# Side-chain replacements in a nanobody against FtsE

The target is the cell division ATP-binding protein FtsE, from the Terrabacteria group.

Target sequence: MIHLKNVSKTYKNGVHALRNIDLQIEDGEFVYVIGPTGSGKSTLIKLLDGEEVPNEGQVIVNDINVGKLRHSRVPVYRRNIGVVFQDFRLLPKMTVFENIAFALEILAMGKIEIRRRVREVLDLVDLRDKAKAFPSELSGGQQQRATIGRAIANHPKVLIADEPTGNLDPEKSKEIVELLEKINEVENTTIVMVTHDSDLVNTYKKRTIALEEGCIVSDLMEGGYLKHD

Starting nanobody, numbered sequentially rather than by an antibody scheme: QLQLVESGGGLVQAGGSLRLSCTASGRPIIAGWFRQGPGKEREFVALIIWAAGTTYYADSVKGRFTISRDNAKNTLYLQMNSLKSEDTAVYYCAAHADFFAPGGEFEYWGKGTRVTVSS

Predicted complex (target, then binder):
């Protein structure tokens, strides 16, 4: 469960990035976060992943007050959530199998368990025939599938997807959203997807949270990409 | 912020050995060695996944170099054996402290230590 309780974030340069945010996302939800550039979407992600700390309020993720973590504990927290970025952040000298295995190796998981889980993940993301390929041998859509596989390898309860289709053509973008839907359904993973793609949001309707100037301006259970004055 | 300080470089004869060290100001999650020879681009040498101890090597050094780490001292090592003139380079320690950074350029780099292999 994700719970922001009266959260405000103001950066040292005086920018009020988020203003009195109250938001609750239940376990197993798949939600969109939309809004224009500068609306606070990036700051929301950084609060959830522990990169930033709120000035006011509480950020609770899986019963952890993320804003109260000691600096040394933030990397430990981050190992137990999944994050997918617009740019494909694969280790270029490792195969697809090894990239996904990396997420489990940093937890010092046993080698037999790692191989079993990685094979499960490869099936889930439809890359079983690419296990020995390097990132340079993959299409952009396949690279993003591998990135998603790495992000879910350790069974995170929460997956944050930051513009996961931003570098993909429309057909591959639909495939990535459908993969995220499958992960949400099969693994019961809570998914927060930040996007600007109105066609995806309007096609694959989910709870949609709109940000504008650091405020939630709408929160619709089957919202589309709406523009607010 | 992770600070990385290399040491152990120097002049060594071909066929000799040298051990490089890199002390980190905090615990990395992945760390490695890169090198830049005269007139060449910086190239990968070796890396280690800190928790698991899993290692990866460039083909040019496999079997001759060994990467390792000491958890208690937050220190990365590169044992270089059977050195060749082609191994002459500035050697850089590099690391990530955060899972979200892997895949791109390493976020933290040392200043480098020079290794010269003479015939």
């Amino acid at each position: 469960m994700i719970h922001l309780k009266n959260v405000s974030k103001t950066y040292k340069n005086g920018v009020h990035a988020l203003r009195n945010i109250d938001l609750q996302i239940e376990d197993g939800e798949f939600v969109y976060v939309i809004g224009p550039t500068g609306s606070g979407k990036s700051t929301l992600i950084k609060l959830l992943d522990g990169e930033e700390v709120p000035n006011e309020g509480q950020v609770i993720v899986n019963d952890i007050n993320v804003g109260k973590l000691r600096h040394s504990r933030v990397p430990v927290y981050r190992r137990n959530i999944g994050v997918v970025f617009q740019d494909f952040r694969l280790l270029p000298k490792m195969t697809v199998f090894e990239n996904i295995a990396f997420a489990l190796e940093i937890l010092a998981m046993g080698k037999i368990e790692i191989r079993r889980r990685v094979r499960e993940v490869l099936d889930l993301v439809d890359l079983r025939d690419k296990a020995k390929a390097f990132p340079s041998e993959l299409s952009g859509g396949q690279q993003q599938r591998a990135t998603i596989g790495r992000a879910i390898a350790n069974h995170p309860k929460v997956l944050i997807a930051d513009e996961p289709t931003g570098n993909l053509d429309p057909e591959k973008s639909k495939e990535i959203v459908e993969l995220l839907e499958k992960i949400n359904e099969v693994e019961n993973t809570t998914i927060v997807m930040v996007t600007h793609d109105s066609d995806l949001v309007n096609t694959y309707k989910k709870r949609t949270i709109a940000l504008e100037e650091g405020c939630i301006v709408s929160d619709l259970m089957e919202g589309g990409y709406l523009k607010h004055d | 912020q992770l600070q990385l300080v290399e040491s152990g470089g120097g002049l060594v004869q071909a066929g000799g050995s040298l051990r490089l060290s890199c002390t980190a100001s905090g615990r990395p999650i992945i760390a490695g060695w890169f090198r830049q020879g005269p007139g060449k681009e910086r190239e990968f040498v070796a890396l280690i996944i800190w928790a698991a101890g899993t290692t990866y090597y460039a083909d040019s050094v496999k079997g001759r170099f060994t990467i390792s780490r000491d958890n208690a001292k937050n220190t990365l090592y590169l044992q270089m054996n059977s050195l060749k003139s082609e191994d002459t380079a500035v050697y850089y320690c590099a690391a990530h402290a955060d899972f979200f950074a892997p895949g791109g350029e390493f976020e933290y780099w040392g200043k480098g230590t020079r290794v010269t292999v003479s015939s």

All structures and binding outcomes here are computed predictions, with no experimental measurements behind them.

## F100V

The starting nanobody is the first template. Its F100 rests against target D49, R78, I81, V83 and F85. What is the expected effect of F100V on binding?

Essentially none is expected, and the template stays. Valine gives up target D49 and I81 but keeps R78 and the strand residues V83 and F85, which suggests that a small hydrophobic group can do the ring's main work.

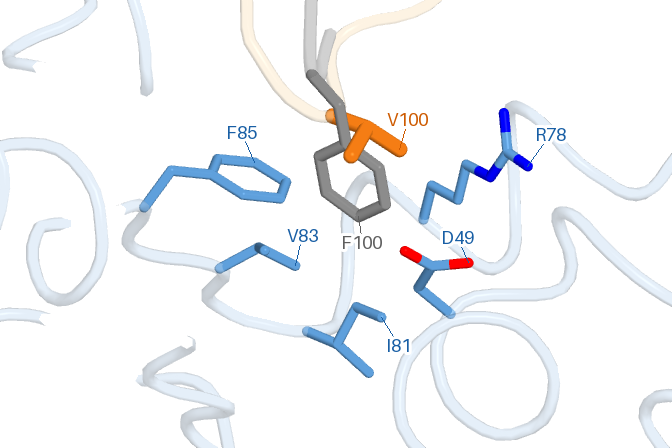
F100V, with the old side chain in gray, the new one in orange, and target D49, R78, I81, V83 and F85 in blue. Only one of the repeated predictions is pictured each time, with dashes for its possible hydrogen bonds; a bond that most other predictions lack is treated as absent in the text.

## F100N

What is a polar replacement, F100N, likely to do at the same patch around target V83 and F85?

Likely very little, so F100 remains. Asparagine retains only target V83, while binder F99 picks up target R79. In this template, position 100 seems to tolerate quite different side chains.

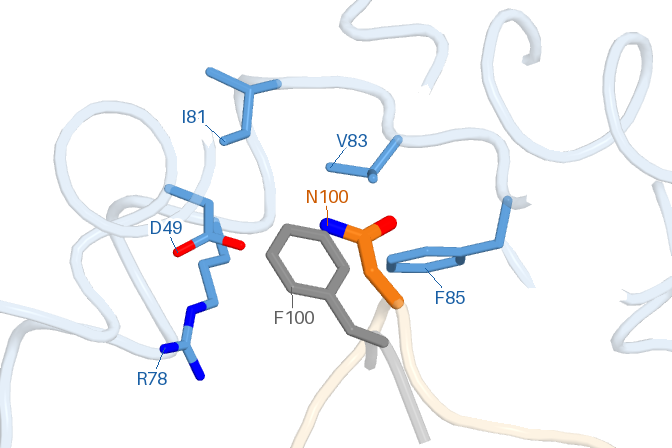
F100N beside target D49, R78, I81, V83 and F85.

## Y56N

Binder Y56 lies against target M94 and E98. Does Y56N make a better or a worse binder?

Neither: predicted binding is comparable, and Y56 stays. Asparagine only grazes target K93 and E98, but binder T54 gains a hydrogen bond to target E105, which may offset the lost packing.

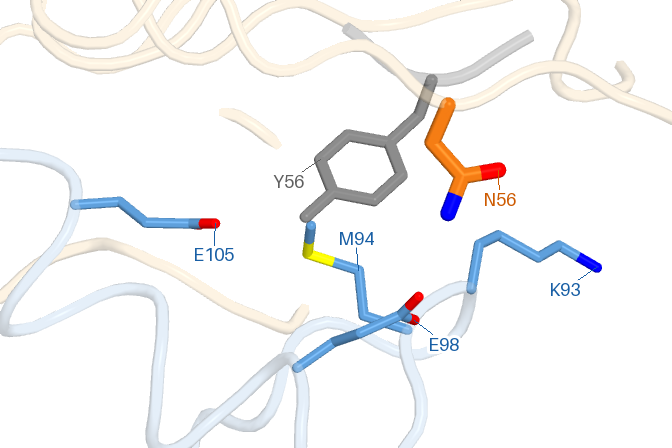
Y56N with target K93, M94, E98 and E105.

## F99P

Binder F99 touches F102, A103, I106 and R150 on the target. Would F99P count as an affinity-maturing change?

Yes, predicted affinity improves, and this variant becomes the template. Proline meets a different helical patch, target P75, R78 and R79. Its ring restricts the backbone, so it may steady the binder's loop in a shape that suits this surface.

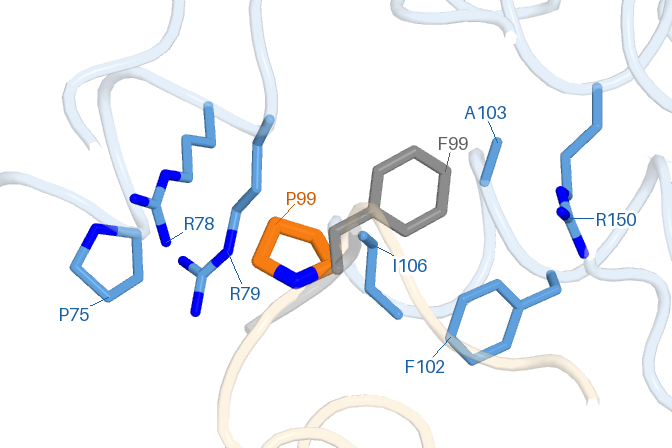
F99P among target P75, R78, R79, F102, A103, I106 and R150.

## T54N

Binder T54 leans on E105, in a target helix. Where does the T54N variant land relative to the template?

Below it in predicted binding, so T54 stays. Asparagine forms a hydrogen bond to target E105 but no longer packs against it, and binder P99 loses target P75 and R79. The polar contact apparently does not make up for a looser fit.

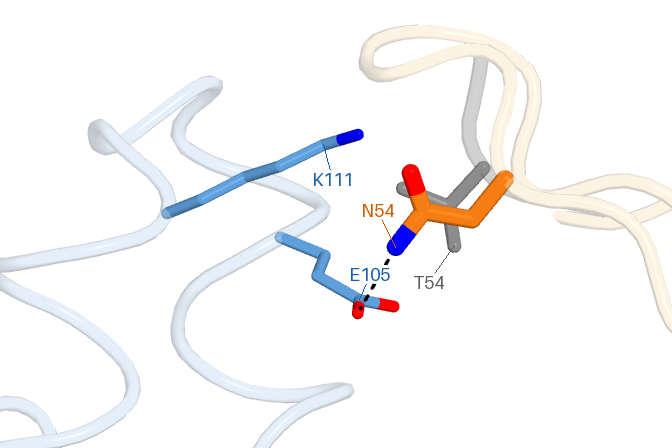
T54N near target E105 and K111.

## I30L

In the template, binder I30 contacts target L91 and F102. What effect should we expect from I30L?

It is expected to enhance binding, and L30 joins P99 in the template. Leucine touches only target F102 in this model, so the contacts do not explain the gain. Moving the side chain's branch away from the backbone may ease its fit against the aromatic ring.

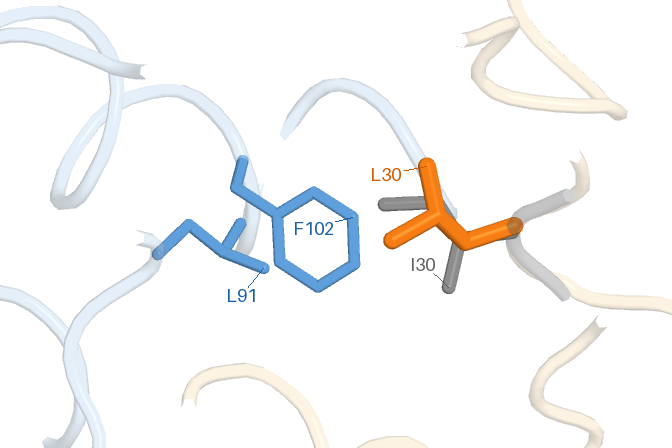
I30L with target L91 and F102.

## A52D

The methyl group of binder A52 sits against target E105. What is A52D likely to do to binding?

Likely diminish it greatly, and the template keeps A52. The variant cannot be placed reliably on the target, so its contacts are unknown. A plausible cause is that aspartate brings extra bulk and a negative charge right up to a glutamate.

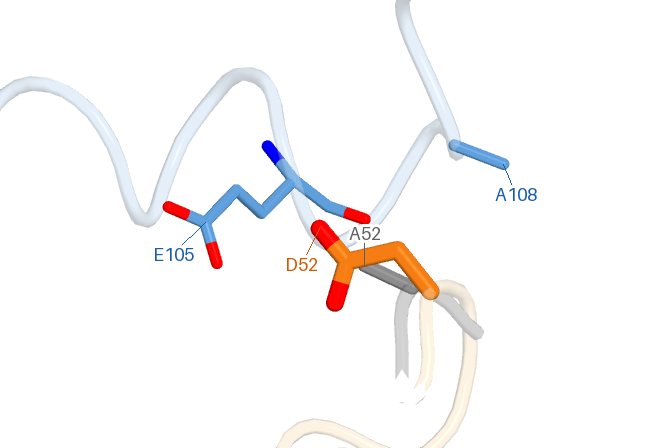
A52D, overlaid on the template's pose, with target E105 and A108.

## A97I

Binder A97 only brushes target P75. Is the nanobody a better or a worse binder with A97I?

It is predicted to stay comparable, and A97 is retained. Isoleucine also makes only glancing contact with target P75. Its added hydrophobic surface probably finds little to bury itself against.

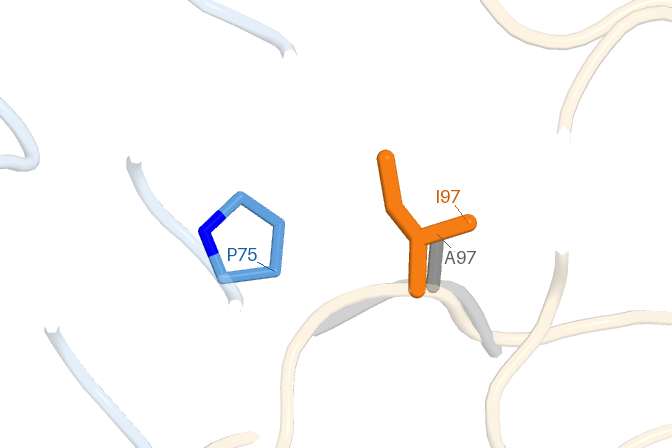
A97I next to target P75.

## D98N

Binder D98 presses against target R78 and forms a salt bridge with it. Would D98N mature affinity?

Yes, according to the prediction, and N98 is carried forward. The neutral amide stays against target R78 without the salt bridge. Elsewhere, binder P102 gains a backbone hydrogen bond to target R150, while binder I29 loses target I106 and binder P99 loses target P75.

Charged groups are costly to strip of water, so a salt bridge is not always a net benefit. Here the loop may settle more favorably without the charge.

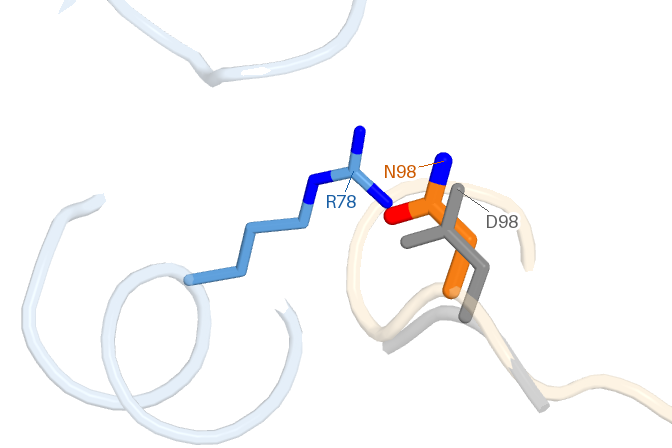
D98N beside target R78.

## I49M

Binder I49 nestles against F102, E105 and I106 on one face of a target helix. Where does I49M land against the template?

Far below it in predicted binding, so I49 stays. No dependable bound arrangement emerges. Methionine is hydrophobic too, but longer, unbranched and more flexible, which suggests that shape matters here.

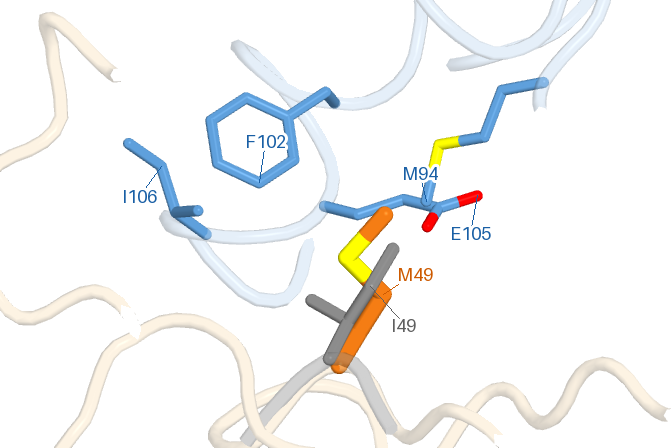
I49M with target M94, F102, E105 and I106.

## I49T

I49T puts a smaller side chain, branched like isoleucine, opposite target F102, E105 and I106. What is its expected effect?

It is expected to weaken binding and is not kept. Threonine reaches only target F102. Binder A51 also loses target I106, and binder T54 loses the hydrogen bond to target E105 that it has in the template. Threonine is probably too short and polar to fill this space.

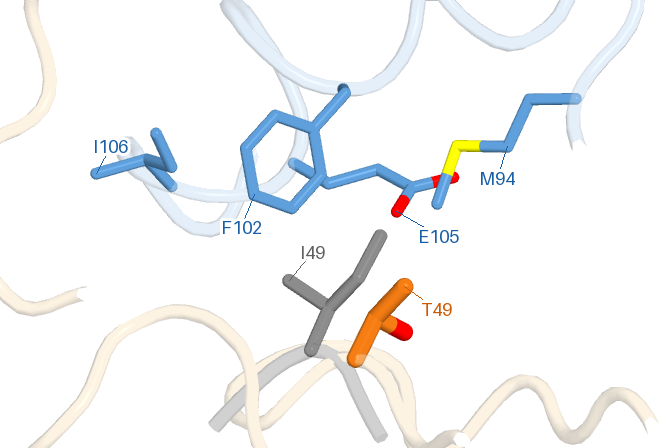
I49T with target M94, F102, E105 and I106.

## I49F

I49F offers an aromatic ring where isoleucine meets target F102, E105 and I106. What is that likely to do?

Likely reduce binding sharply, leaving the template unchanged. Phenylalanine touches target M94, F102 and E105 but misses I106. Binder I29 picks up that residue, but binder A51 loses it, binder F44 leaves target K93, and the backbone hydrogen bond from binder P102 to target R150 disappears. The ring may wedge the surfaces out of register.

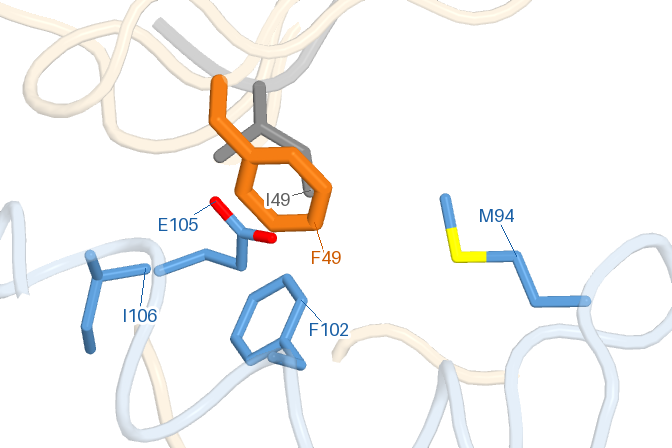
I49F with target M94, F102, E105 and I106.

## A51L

Binder A51 is tucked against target I106. Does A51L yield a better or a worse binder?

A much worse one, by prediction, so A51 stays. Leucine merely skims target E105, I106 and A108. Binder I29 and L30 lose target F102 and L91, respectively, and binder P102 trades its hydrogen bond to target R150 for packing. Target R89 gains contact with binder A101 and a backbone hydrogen bond with binder G103. Such scattered changes suggest that the nanobody shifts because leucine has no room.

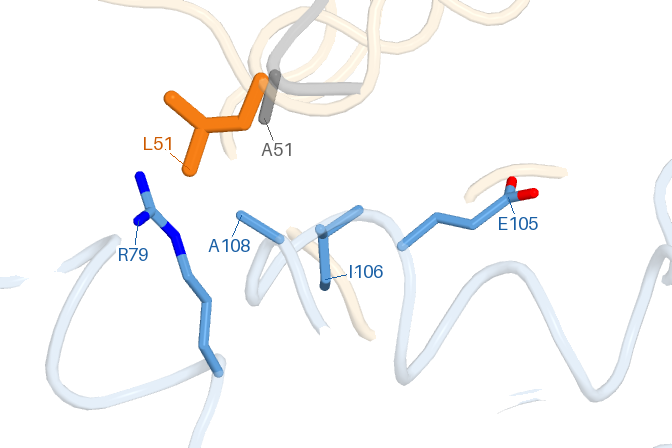
A51L with target R79, E105, I106 and A108.

## F100V alongside L30, N98 and P99

The template now carries I30L, D98N and F99P, and its F100 still contacts target D49, R78, I81, V83 and F85. Would F100V be affinity-maturing in this setting?

Yes, modelled affinity rises, and the variant becomes the template. Valine again keeps target R78, V83 and F85. This time binder A101 gains target F85 and R89, and binder L30 gains target M94, although binder P102 loses target L91.

The same replacement was neutral earlier, so its predicted value depends on the rest of the binder. The smaller side chain may let the altered loop sit closer, though no variant isolates which earlier replacement allows this.

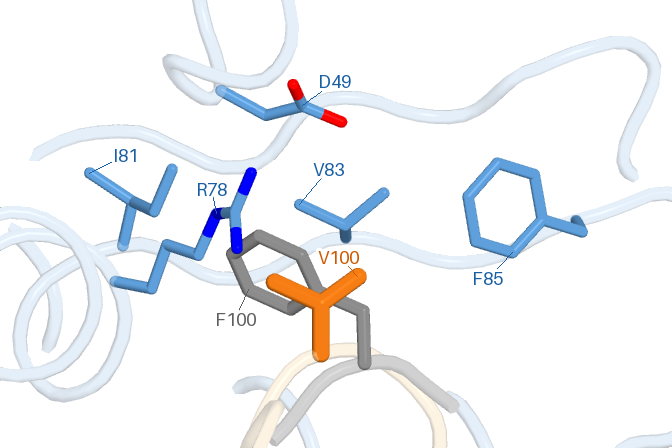
F100V with target D49, R78, I81, V83 and F85.

## I49Y

Binder I49 now touches target M94 as well as F102, E105 and I106. Where does I49Y fall relative to the template?

Far below it in the predictions, and I49 is retained. There is no trustworthy model of the complex to inspect. Tyrosine probably crowds the site as phenylalanine seems to, while adding a hydroxyl that needs a partner.

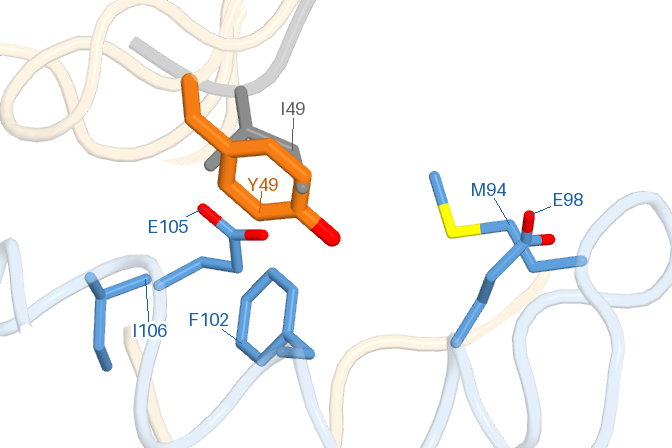
I49Y with target M94, E98, F102, E105 and I106.

## A101L

Binder A101 fits against target F85 and R89. What is A101L expected to do to binding?

It is expected to diminish it greatly, so A101 stays. Leucine hardly reaches target R89 and loses F85. Binder I29 separates from target F102, and binder L30 and I49 both lose target M94. The extra bulk plausibly props the interface open.

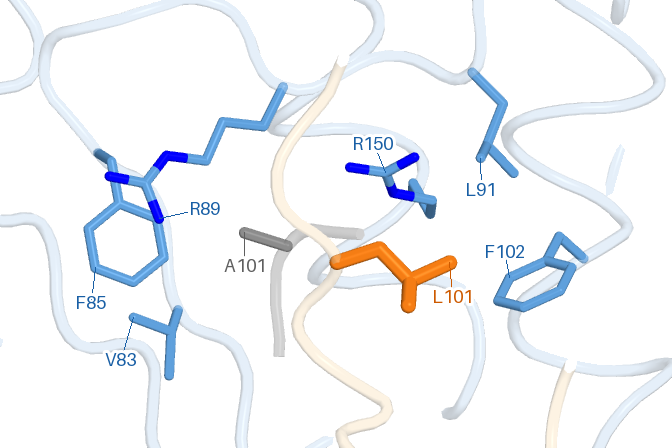
A101L among target V83, F85, R89, L91, F102 and R150.

## The design with I30L, D98N, F99P and F100V

The best design in the series carries these four replacements and ranks far above the start in predicted binding.

Final sequence: QLQLVESGGGLVQAGGSLRLSCTASGRPILAGWFRQGPGKEREFVALIIWAAGTTYYADSVKGRFTISRDNAKNTLYLQMNSLKSEDTAVYYCAAHANPVAPGGEFEYWGKGTRVTVSS

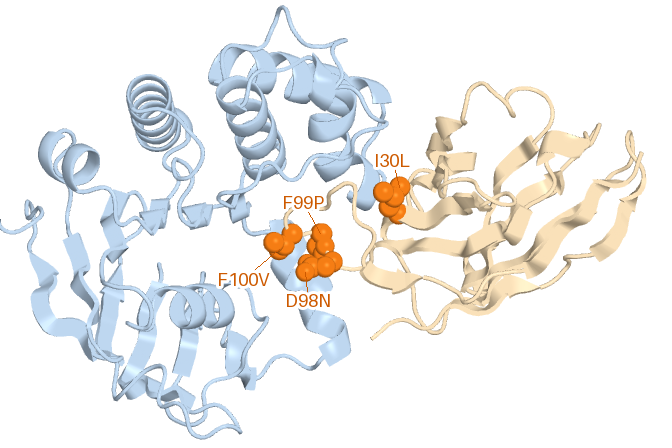
The whole final complex, with the target in pale blue, the binder in pale orange and the side chains that differ from the start as orange spheres.

## What FtsE wants from a binder

The final interface is modelled with confidence. Against the target helix bearing F102, E105 and I106, the predictions favor closely fitted, mostly nonpolar side chains: leucine at binder position 30, isoleucine at 49, alanine at 51 and 52, and a threonine at 54 that hydrogen-bonds to target E105. Position 49 looks especially selective, since smaller, more flexible and aromatic replacements all rank lower.

Across target P75, R78, R79, V83 and F85, they favor a compact, uncharged binder loop of N98, P99, V100 and A101, with valine's advantage appearing only alongside the other retained replacements. Backbone hydrogen bonds from binder P102 to target R150 and from binder G104 to target L90 complete the fit. Binder positions 56 and 97 seem more forgiving, though each has only one variant to judge by.

The predictions argue against extra bulk at binder positions 51 and 101, an aromatic ring at 49, asparagine at 54, and an acidic side chain at 52, where it would face target E105.